# Designing a minibinder against a Rieske domain-containing protein

Our target is a Rieske domain-containing protein from Bacteroidota.

Target sequence: MFHLSRKIYSPLLVIFFLLASTNACKDEYTSVIPSVYVDMNFPIANMIELNIPGGFYYFADKGYGGIIVFRDLNDSSNPYLAYDAACTHEVSSTTRVVADASGIATCPTCKSQFILFSGNGSPIKGPAVEPLRQYRTSFIGGRIIIRN

Starting binder: GDPELDREFNETEEALREAQRILIILLVENGYDPDAPPVREAIREIKRLRRRLRRLFRQMQQQ

Modelled complex:
């Protein structure tokens, strides 16, 4: 009697665990910066900064805190990187990191610093410990496409 | 296009990549202080190189 009772419990616990696992597992990019709808498509032929390495352009009305589009240092078929400008230490749609000529972005409030080049967005100086939210980019026919 | 402008642009791009690599090393060595004199000098060099790239790019668009 006692061996049959234990075997009955084991199969039910496995089934429950598998169902809970599938329900808890969401296939979604996560960040401390809130997700907002982004759908951008623009040409760069007349945007001088996006045609030179280390150049950037700032879209104040896109993403959660604005979007920094950065032209990476390495040449490739897609050298463009896109970051939400919201600082990851004090998350607010109005506390924006400011990129400069060095490829570093600095939060003017908490002084955290983030590397923009090489698809990183990682903090190199705190108090922030989380990377900037990054958006996927495509570069097709002289146009940058940013969608989430 | 103008082969001389293309060469100058590529050489200046390479110099900029090296200058930015040096800036990261200097930031680490100086405790991520953007006002440390070696860091400030590295930032000035990067700004000079990017001004040159901007000028060269504009010239290349006119050919």
């Amino acid at each position: 009697m006692f061996h049959l009772s234990r075997k009955i419990y084991s199969p039910l616990l496995v089934i429950f665990f598998l169902l809970a696992s599938t329900n808890a597992c969401k296939d979604e990019y996560t960040s401390v910066i809130p997700s907002v709808y982004v759908d951008m498509n623009f040409p760069i032929a007349n945007m001088i900064e996006l045609n030179i390495p280390g150049g950037f352009y700032y879209f104040a009305d896109k993403g959660y805190g604005g979007i920094i589009v950065f032209r990476d240092l390495n040449d490739s078929s897609n050298p463009y990187l896109a970051y939400d400008a919201a600082c990851t230490h004090e998350v607010s749609s109005t506390t924006r990191v400011v990129a400069d000529a060095s490829g570093i972005a600095t939060c003017p409030t908490c002084k955290s610093q983030f590397i923009l080049f090489s698809g990183n967005g990682s903090p190199i100086k705190g108090p922030a410990v989380e990377p900037l939210r990054q958006y996927r980019t495509s570069f097709i026919g002289g146009r940058i496409i940013i969608r989430n | 296009g103008d082969p001389e402008l293309d060469r100058e642009f590529n050489e200046t791009e390479e110099a900029l990549r090296e200058a930015q690599r040096i800036l990261i090393i200097l930031l680490v060595e100086n405790g991520y202080d953007p006002d440390a004199p070696p860091v400030r000098e590295a930032i000035r060099e990067i700004k000079r190189l990017r001004r040159r790239l901007r000028r060269l790019f504009r010239q290349m668009q006119q050919q």

Every structure and every change in binding here is a computed prediction, not a measurement.

## Round 1: Leu23→Thr

We begin on the binder's first helix, where Leu23 rests against the target's Ser102. The binder bearing Leu23→Thr is predicted to stick about as well as the starting design. Its placement is uncertain, so we learn little about threonine's contacts, and leucine stays.

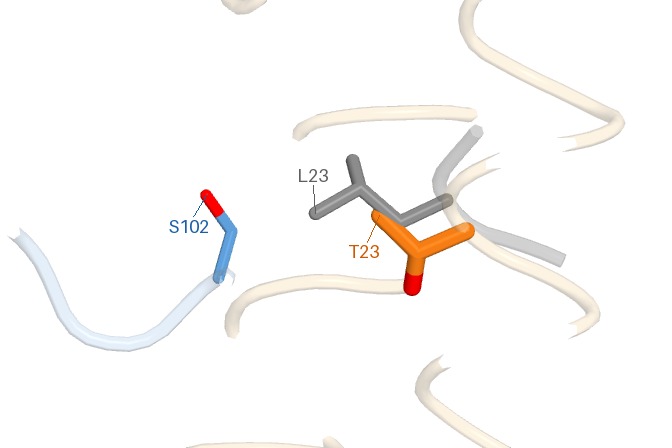
Leu23→Thr by the target's Ser102, with the old side chain gray, the new one orange and target residues blue. The close-ups each come from a single predicted structure, whose polar contacts are dashed; the text counts only contacts that most of the models share.

## Round 2: Arg50→Met

On the binder's second helix, Arg50 forms a salt bridge with the target's Glu49 and touches Gly54 and Ala101. For Arg50→Met, we compute weaker binding. No reliable pose emerges, but methionine is uncharged, so losing the bridge is a likely cause.

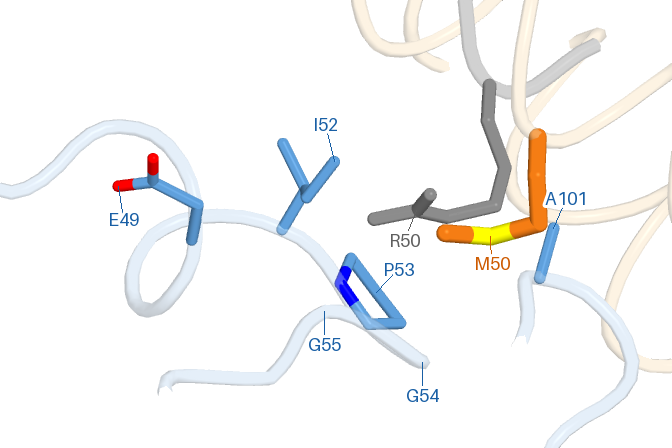
Arg50→Met near the target's Glu49, Gly54 and Ala101.

## Round 3: Arg54→Leu

One turn along, the binder's Arg54 also pairs with the target's Glu49, while leaning on Ile48. Arg54→Leu is a predicted step back from the starting design. The pose is unsettled. Leucine could offer a greasy contact, but presumably cannot replace the charge pairing.

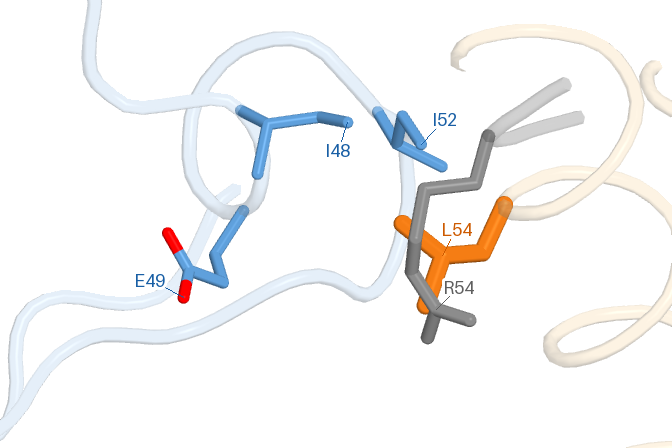
Arg54→Leu beside the target's Ile48, Glu49 and Ile52.

## Round 4: Tyr32→Met and Arg54→Leu

Now Arg54→Leu comes with a swap at Tyr32, a binder loop residue lying against the target's Ile124. This binder is expected to stick less well than the starting design. It has no dependable pose, and since Arg54→Leu is unfavorable alone, we cannot judge the methionine.

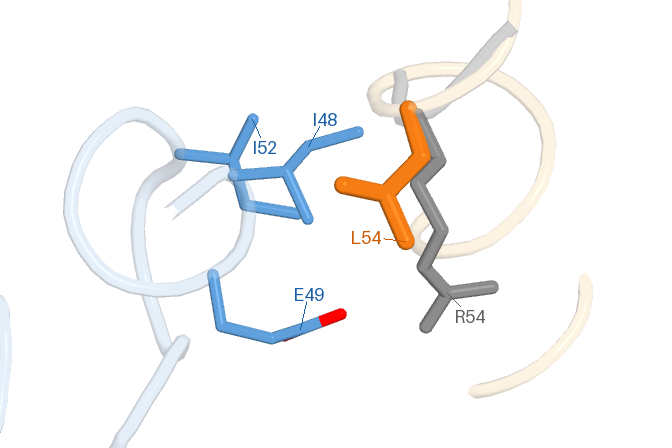
Arg54→Leu near the target's Ile48, Glu49 and Ile52, with the variant laid onto the earlier design's pose.

## Round 5: Ile24→Met and Arg54→Ile

The binder's Ile24 touches the target's Phe117, and Arg54, remember, meets Ile48 and Glu49. Computed binding for this pair is weaker. The placement is again unclear. Losing the Glu49 bridge could explain it, though either swap may contribute.

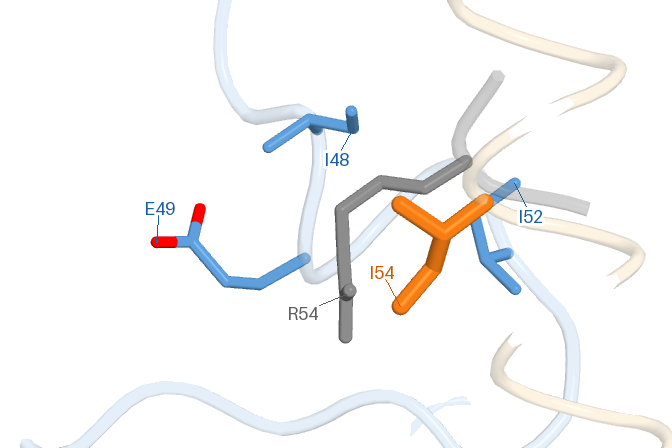
Arg54→Ile beside the target's Ile48, Glu49 and Ile52.

## Round 6: Ile46→Ser and Arg51→Asn

The binder's Ile46 grazes the target's Ala101 and Ser102, while its Arg51 has no lasting contact. The prediction is essentially no change. Neither new residue engages the target steadily, although the binder's Arg17 and Arg50 pick up the target's Asp75 and Ile52, respectively. Both swapped positions seem peripheral in this pose, and we keep neither swap.

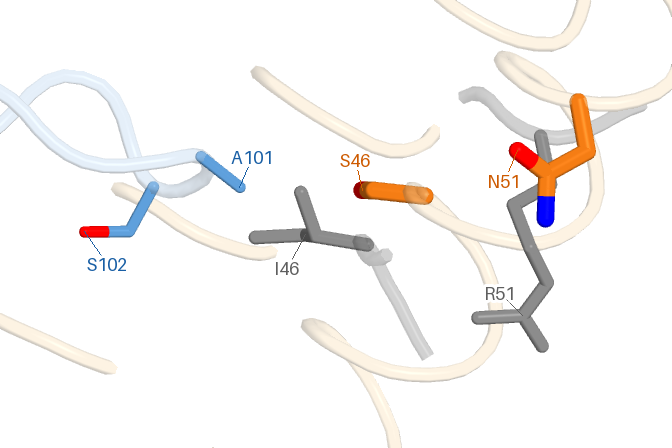
Ile46→Ser and Arg51→Asn, with the target's Ala101 and Ser102.

## Round 7: Leu53→Val and Arg54→Asn

The binder's Leu53 brushes the target's Ile52 and Pro53, next door to the bridge between Arg54 and the target's Glu49. With both swaps, the binder is predicted to hold less well. We get no trustworthy pose. Asparagine is polar but short and neutral, which fits a need for charge, though valine may share the blame.

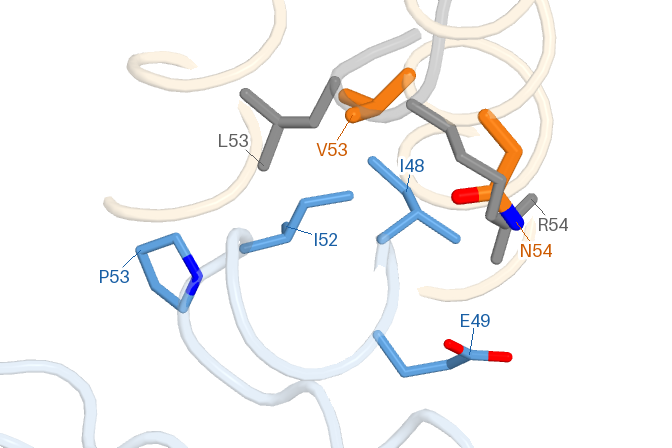
Leu53→Val and Arg54→Asn near the target's Ile48, Glu49, Ile52 and Pro53.

## Round 8: Phe57→Tyr

Near the end of the binder's second helix, Phe57 sits against the target's Ile48 and Asn51. For Phe57→Tyr, we compute tighter binding. Tyrosine keeps those contacts and reaches the target's Ile52, while the binder's Arg54 slips off Ile48. A ring with a polar tip plausibly suits this mix of greasy and amide side chains. We carry Tyr57 forward.

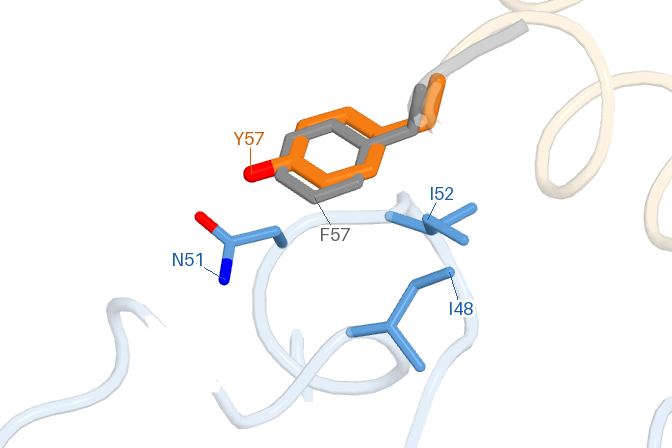
Phe57→Tyr against the target's Ile48, Asn51 and Ile52.

## Round 9: Glu13→Ile

Back on the first helix, the binder's Glu13 lies against the target's Pro53. Glu13→Ile is a large predicted regression from the best design so far. No reliable pose emerges, and the old contact doesn't explain the loss.

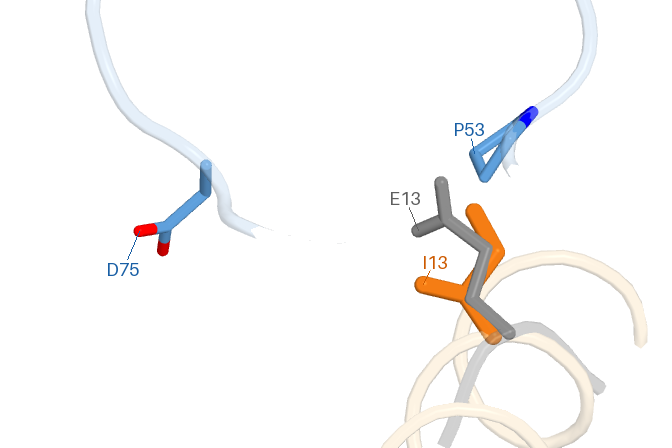
Glu13→Ile near the target's Pro53 and Asp75.

## Round 10: Arg17→Met

The binder's Arg17 leans on the target's Leu73 and hydrogen bonds to its backbone. The binder bearing Arg17→Met is expected to stick less well than the best design so far. Methionine only skims the target's Leu73 and Asp75. It has length but no side-chain hydrogen-bond donor, which is probably what this loop needs.

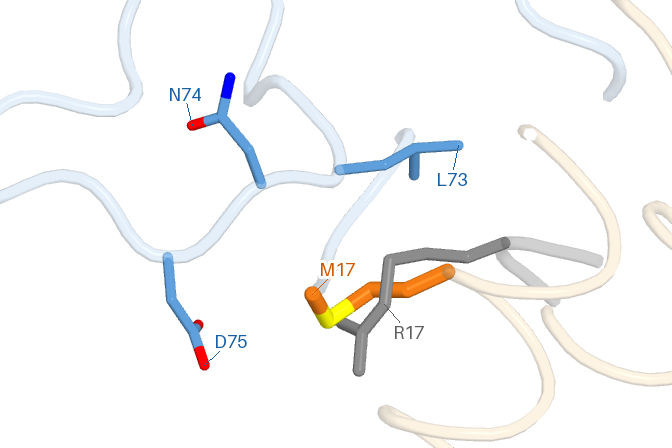
Arg17→Met beside the target's Leu73, Asn74 and Asp75.

## Round 11: Ile46→Asn

In the best design so far, the binder's Ile46 rests on the target's Ser102. Computed binding for Ile46→Asn is much weaker. The pose becomes uncertain. Serine was tolerated here in an earlier double swap, so polarity alone is an unlikely explanation.

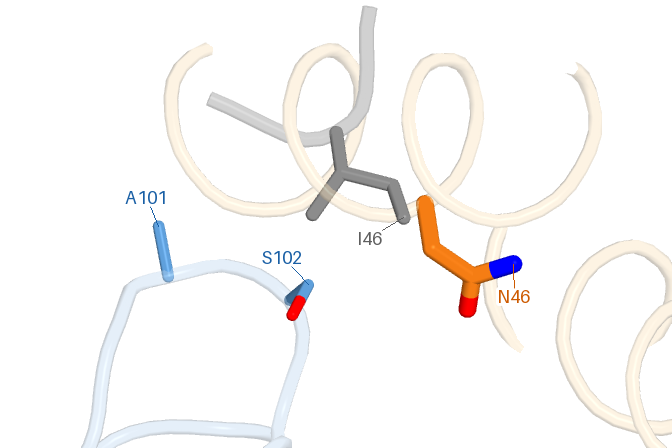
Ile46→Asn near the target's Ala101 and Ser102.

## Round 12: Leu23→Phe and Pro34→Ala

The binder's Leu23 now only grazes the target's Ser102, and its loop residue Pro34 brushes Gln113 and Lys125. Together, the swaps bring a large predicted improvement.

Phe23 settles against the target's Ser102, Ile104 and Phe117, while Ala34 skims Ile104 and Gln113. The binder shifts: its Arg17 bridges to the target's Asp75, though near the like-charged Arg71, and its Gln20 bonds to the backbone of the target's Pro53, which loses touch with binder residues Glu13 and Leu16. The larger ring may fill a hydrophobic patch, but we cannot separate that from removing the proline. Both swaps go forward.

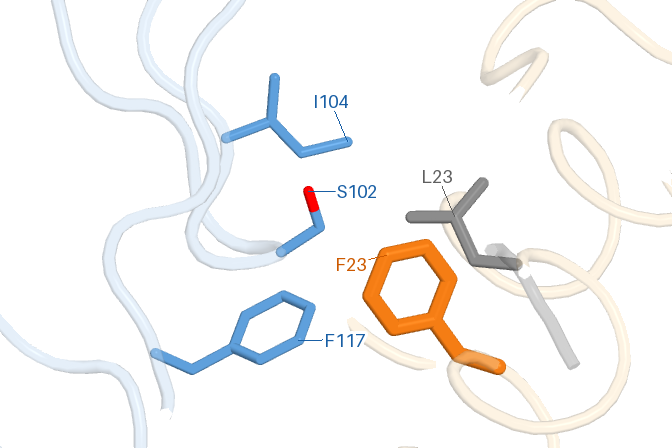
Leu23→Phe against the target's Ser102, Ile104 and Phe117.

## Round 13: Ala34→Arg

The binder's new Ala34 makes only glancing contact with the target's Ile104 and Gln113. With Ala34→Arg, it is predicted to stick better than the best design so far. Arginine forms a salt bridge with the target's Asp100 and a hydrogen bond with Ser102, so reach and charge probably both help. The pose shifts again, returning the binder's Glu13 and Leu16 to the target's Pro53 and undoing the new Arg17 and Gln20 interactions. We keep Arg34.

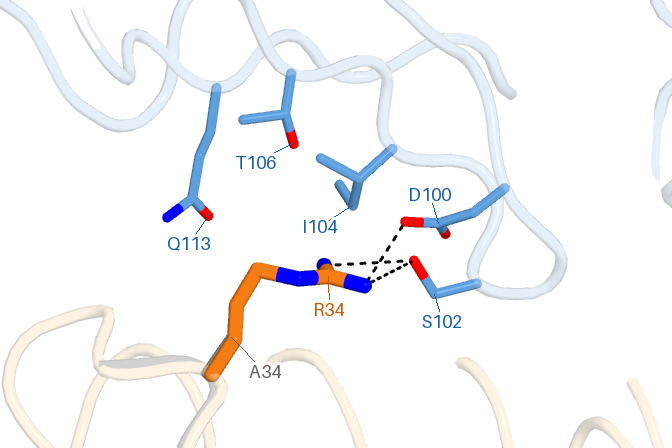
Ala34→Arg near the target's Asp100, Ser102 and Ile104, with the old binder laid onto the new pose.

## Round 14: Arg51→Asn

The binder's Arg51 still has no steady partner on the target. For Arg51→Asn alone, computed binding is about the same. Asparagine finds no partner either, suggesting this position lies outside the interface. Arginine stays.

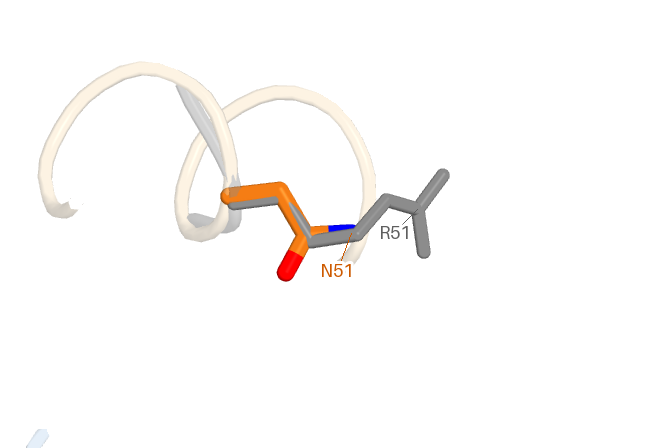
Arg51→Asn, with no target residue close enough to draw.

## Round 15: Arg17→Lys

We return to the binder's Arg17, still touching the target's Leu73 and bonded to its backbone. Arg17→Lys brings no real predicted change. Lysine keeps the Leu73 contact and hydrogen bonds to the target's Asn74 instead. Unlike methionine, it remains a long, positive donor, which may be enough. We stay with arginine.

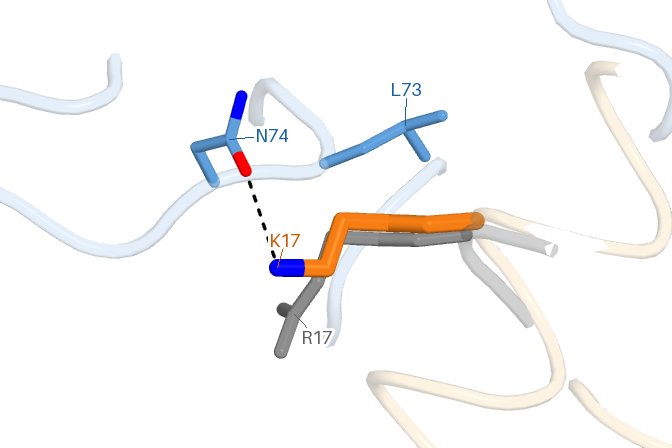
Arg17→Lys beside the target's Leu73 and Asn74.

## Round 16: Arg17→Gln and Arg34→Ala

Here two binder arginines change: Arg17, at the target's Leu73, and Arg34, at its Asp100 and Ser102. This binder is expected to stick far less well than the best design so far.

Gln17 merely brushes the target's Pro53, Leu73 and Asp75, and Ala34 its Ile104 and Gln113. The pose shifts, and the binder's Gln20 loses the target's Ser102 and Phe117, though new contacts form elsewhere. Round 13 suggests that losing Arg34 accounts for part of the drop; the shorter, neutral glutamine may add to it.

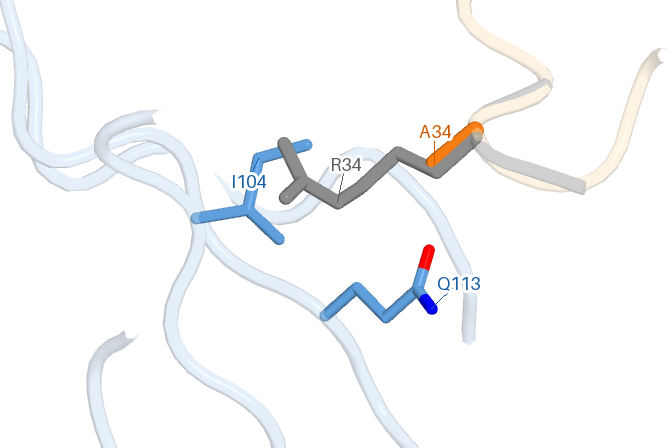
Arg34→Ala near the target's Ile104 and Gln113, with the old binder laid onto the new pose.

## Round 17: Ile46→Met

The binder's Ile46 still rests on the target's Ser102. For Ile46→Met, we compute much weaker binding. Methionine keeps that contact. Elsewhere, the binder's Tyr32 loses a backbone hydrogen bond to the target's Gln113, and its Glu13 gains a bridge to the target's Arg71. These changes don't clearly explain so large a drop.

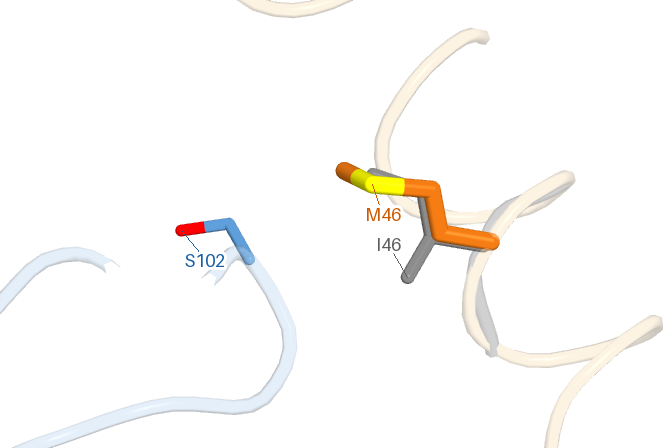
Ile46→Met by the target's Ser102, with the old binder laid onto the new pose.

## Round 18: Arg54→Asp

The binder's Arg54 now lies across the target's Ile48 and Ile52 while bridging to Glu49. Arg54→Asp is a large predicted regression. No dependable pose emerges, but a short acid would give up the bridge and probably repel Glu49.

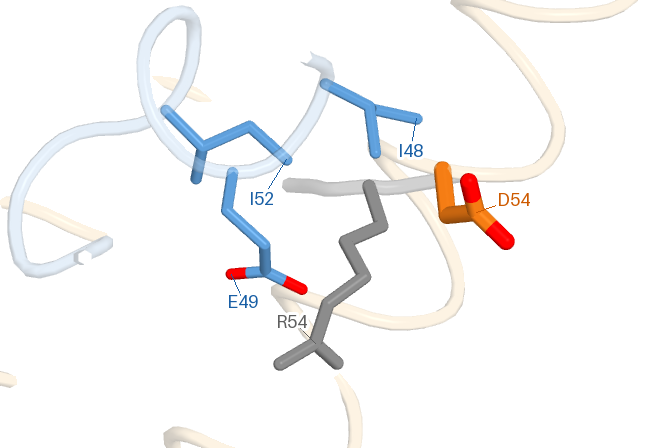
Arg54→Asp beside the target's Ile48, Glu49 and Ile52.

## What this target wants

The best design overall comes from round 13 and carries Leu23→Phe, Pro34→Arg and Phe57→Tyr. It is predicted to bind far better than the start, with a confidently modelled interface.

Final binder: GDPELDREFNETEEALREAQRIFIILLVENGYDRDAPPVREAIREIKRLRRRLRRLYRQMQQQ

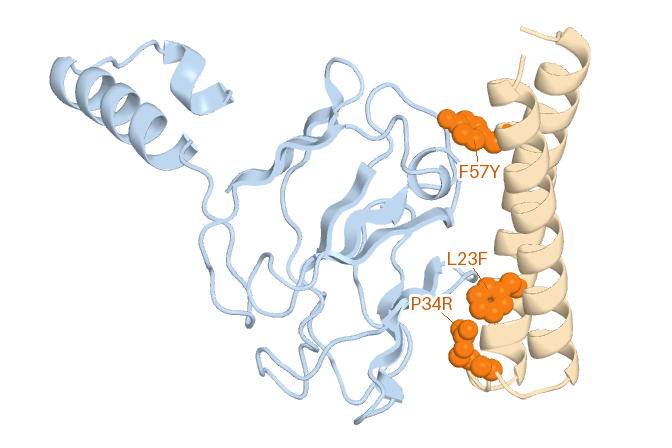
The final complex, with the target pale blue, the binder pale orange and side chains that differ from the start as orange spheres.

So what do the predictions favor? First, long positive side chains facing the target's acids: binder Arg50 and Arg54 at Glu49, and Arg34 at Asp100. At binder position 17, arginine or lysine serves the target's Leu73 loop.

Second, they favor aromatic rings on partly hydrophobic patches. The binder's Tyr57 covers the target's Ile48 and Ile52 and, in the final model, hydrogen bonds to Asn51. The binder's Phe23 meets the target's Ser102 and Ile104, though it was never tested alone.

Finally, the predictions argue against neutral replacements for those arginines, and especially against an acid at binder position 54. They also disfavor isoleucine in place of Glu13, and asparagine or methionine in place of Ile46, for reasons the contacts leave open.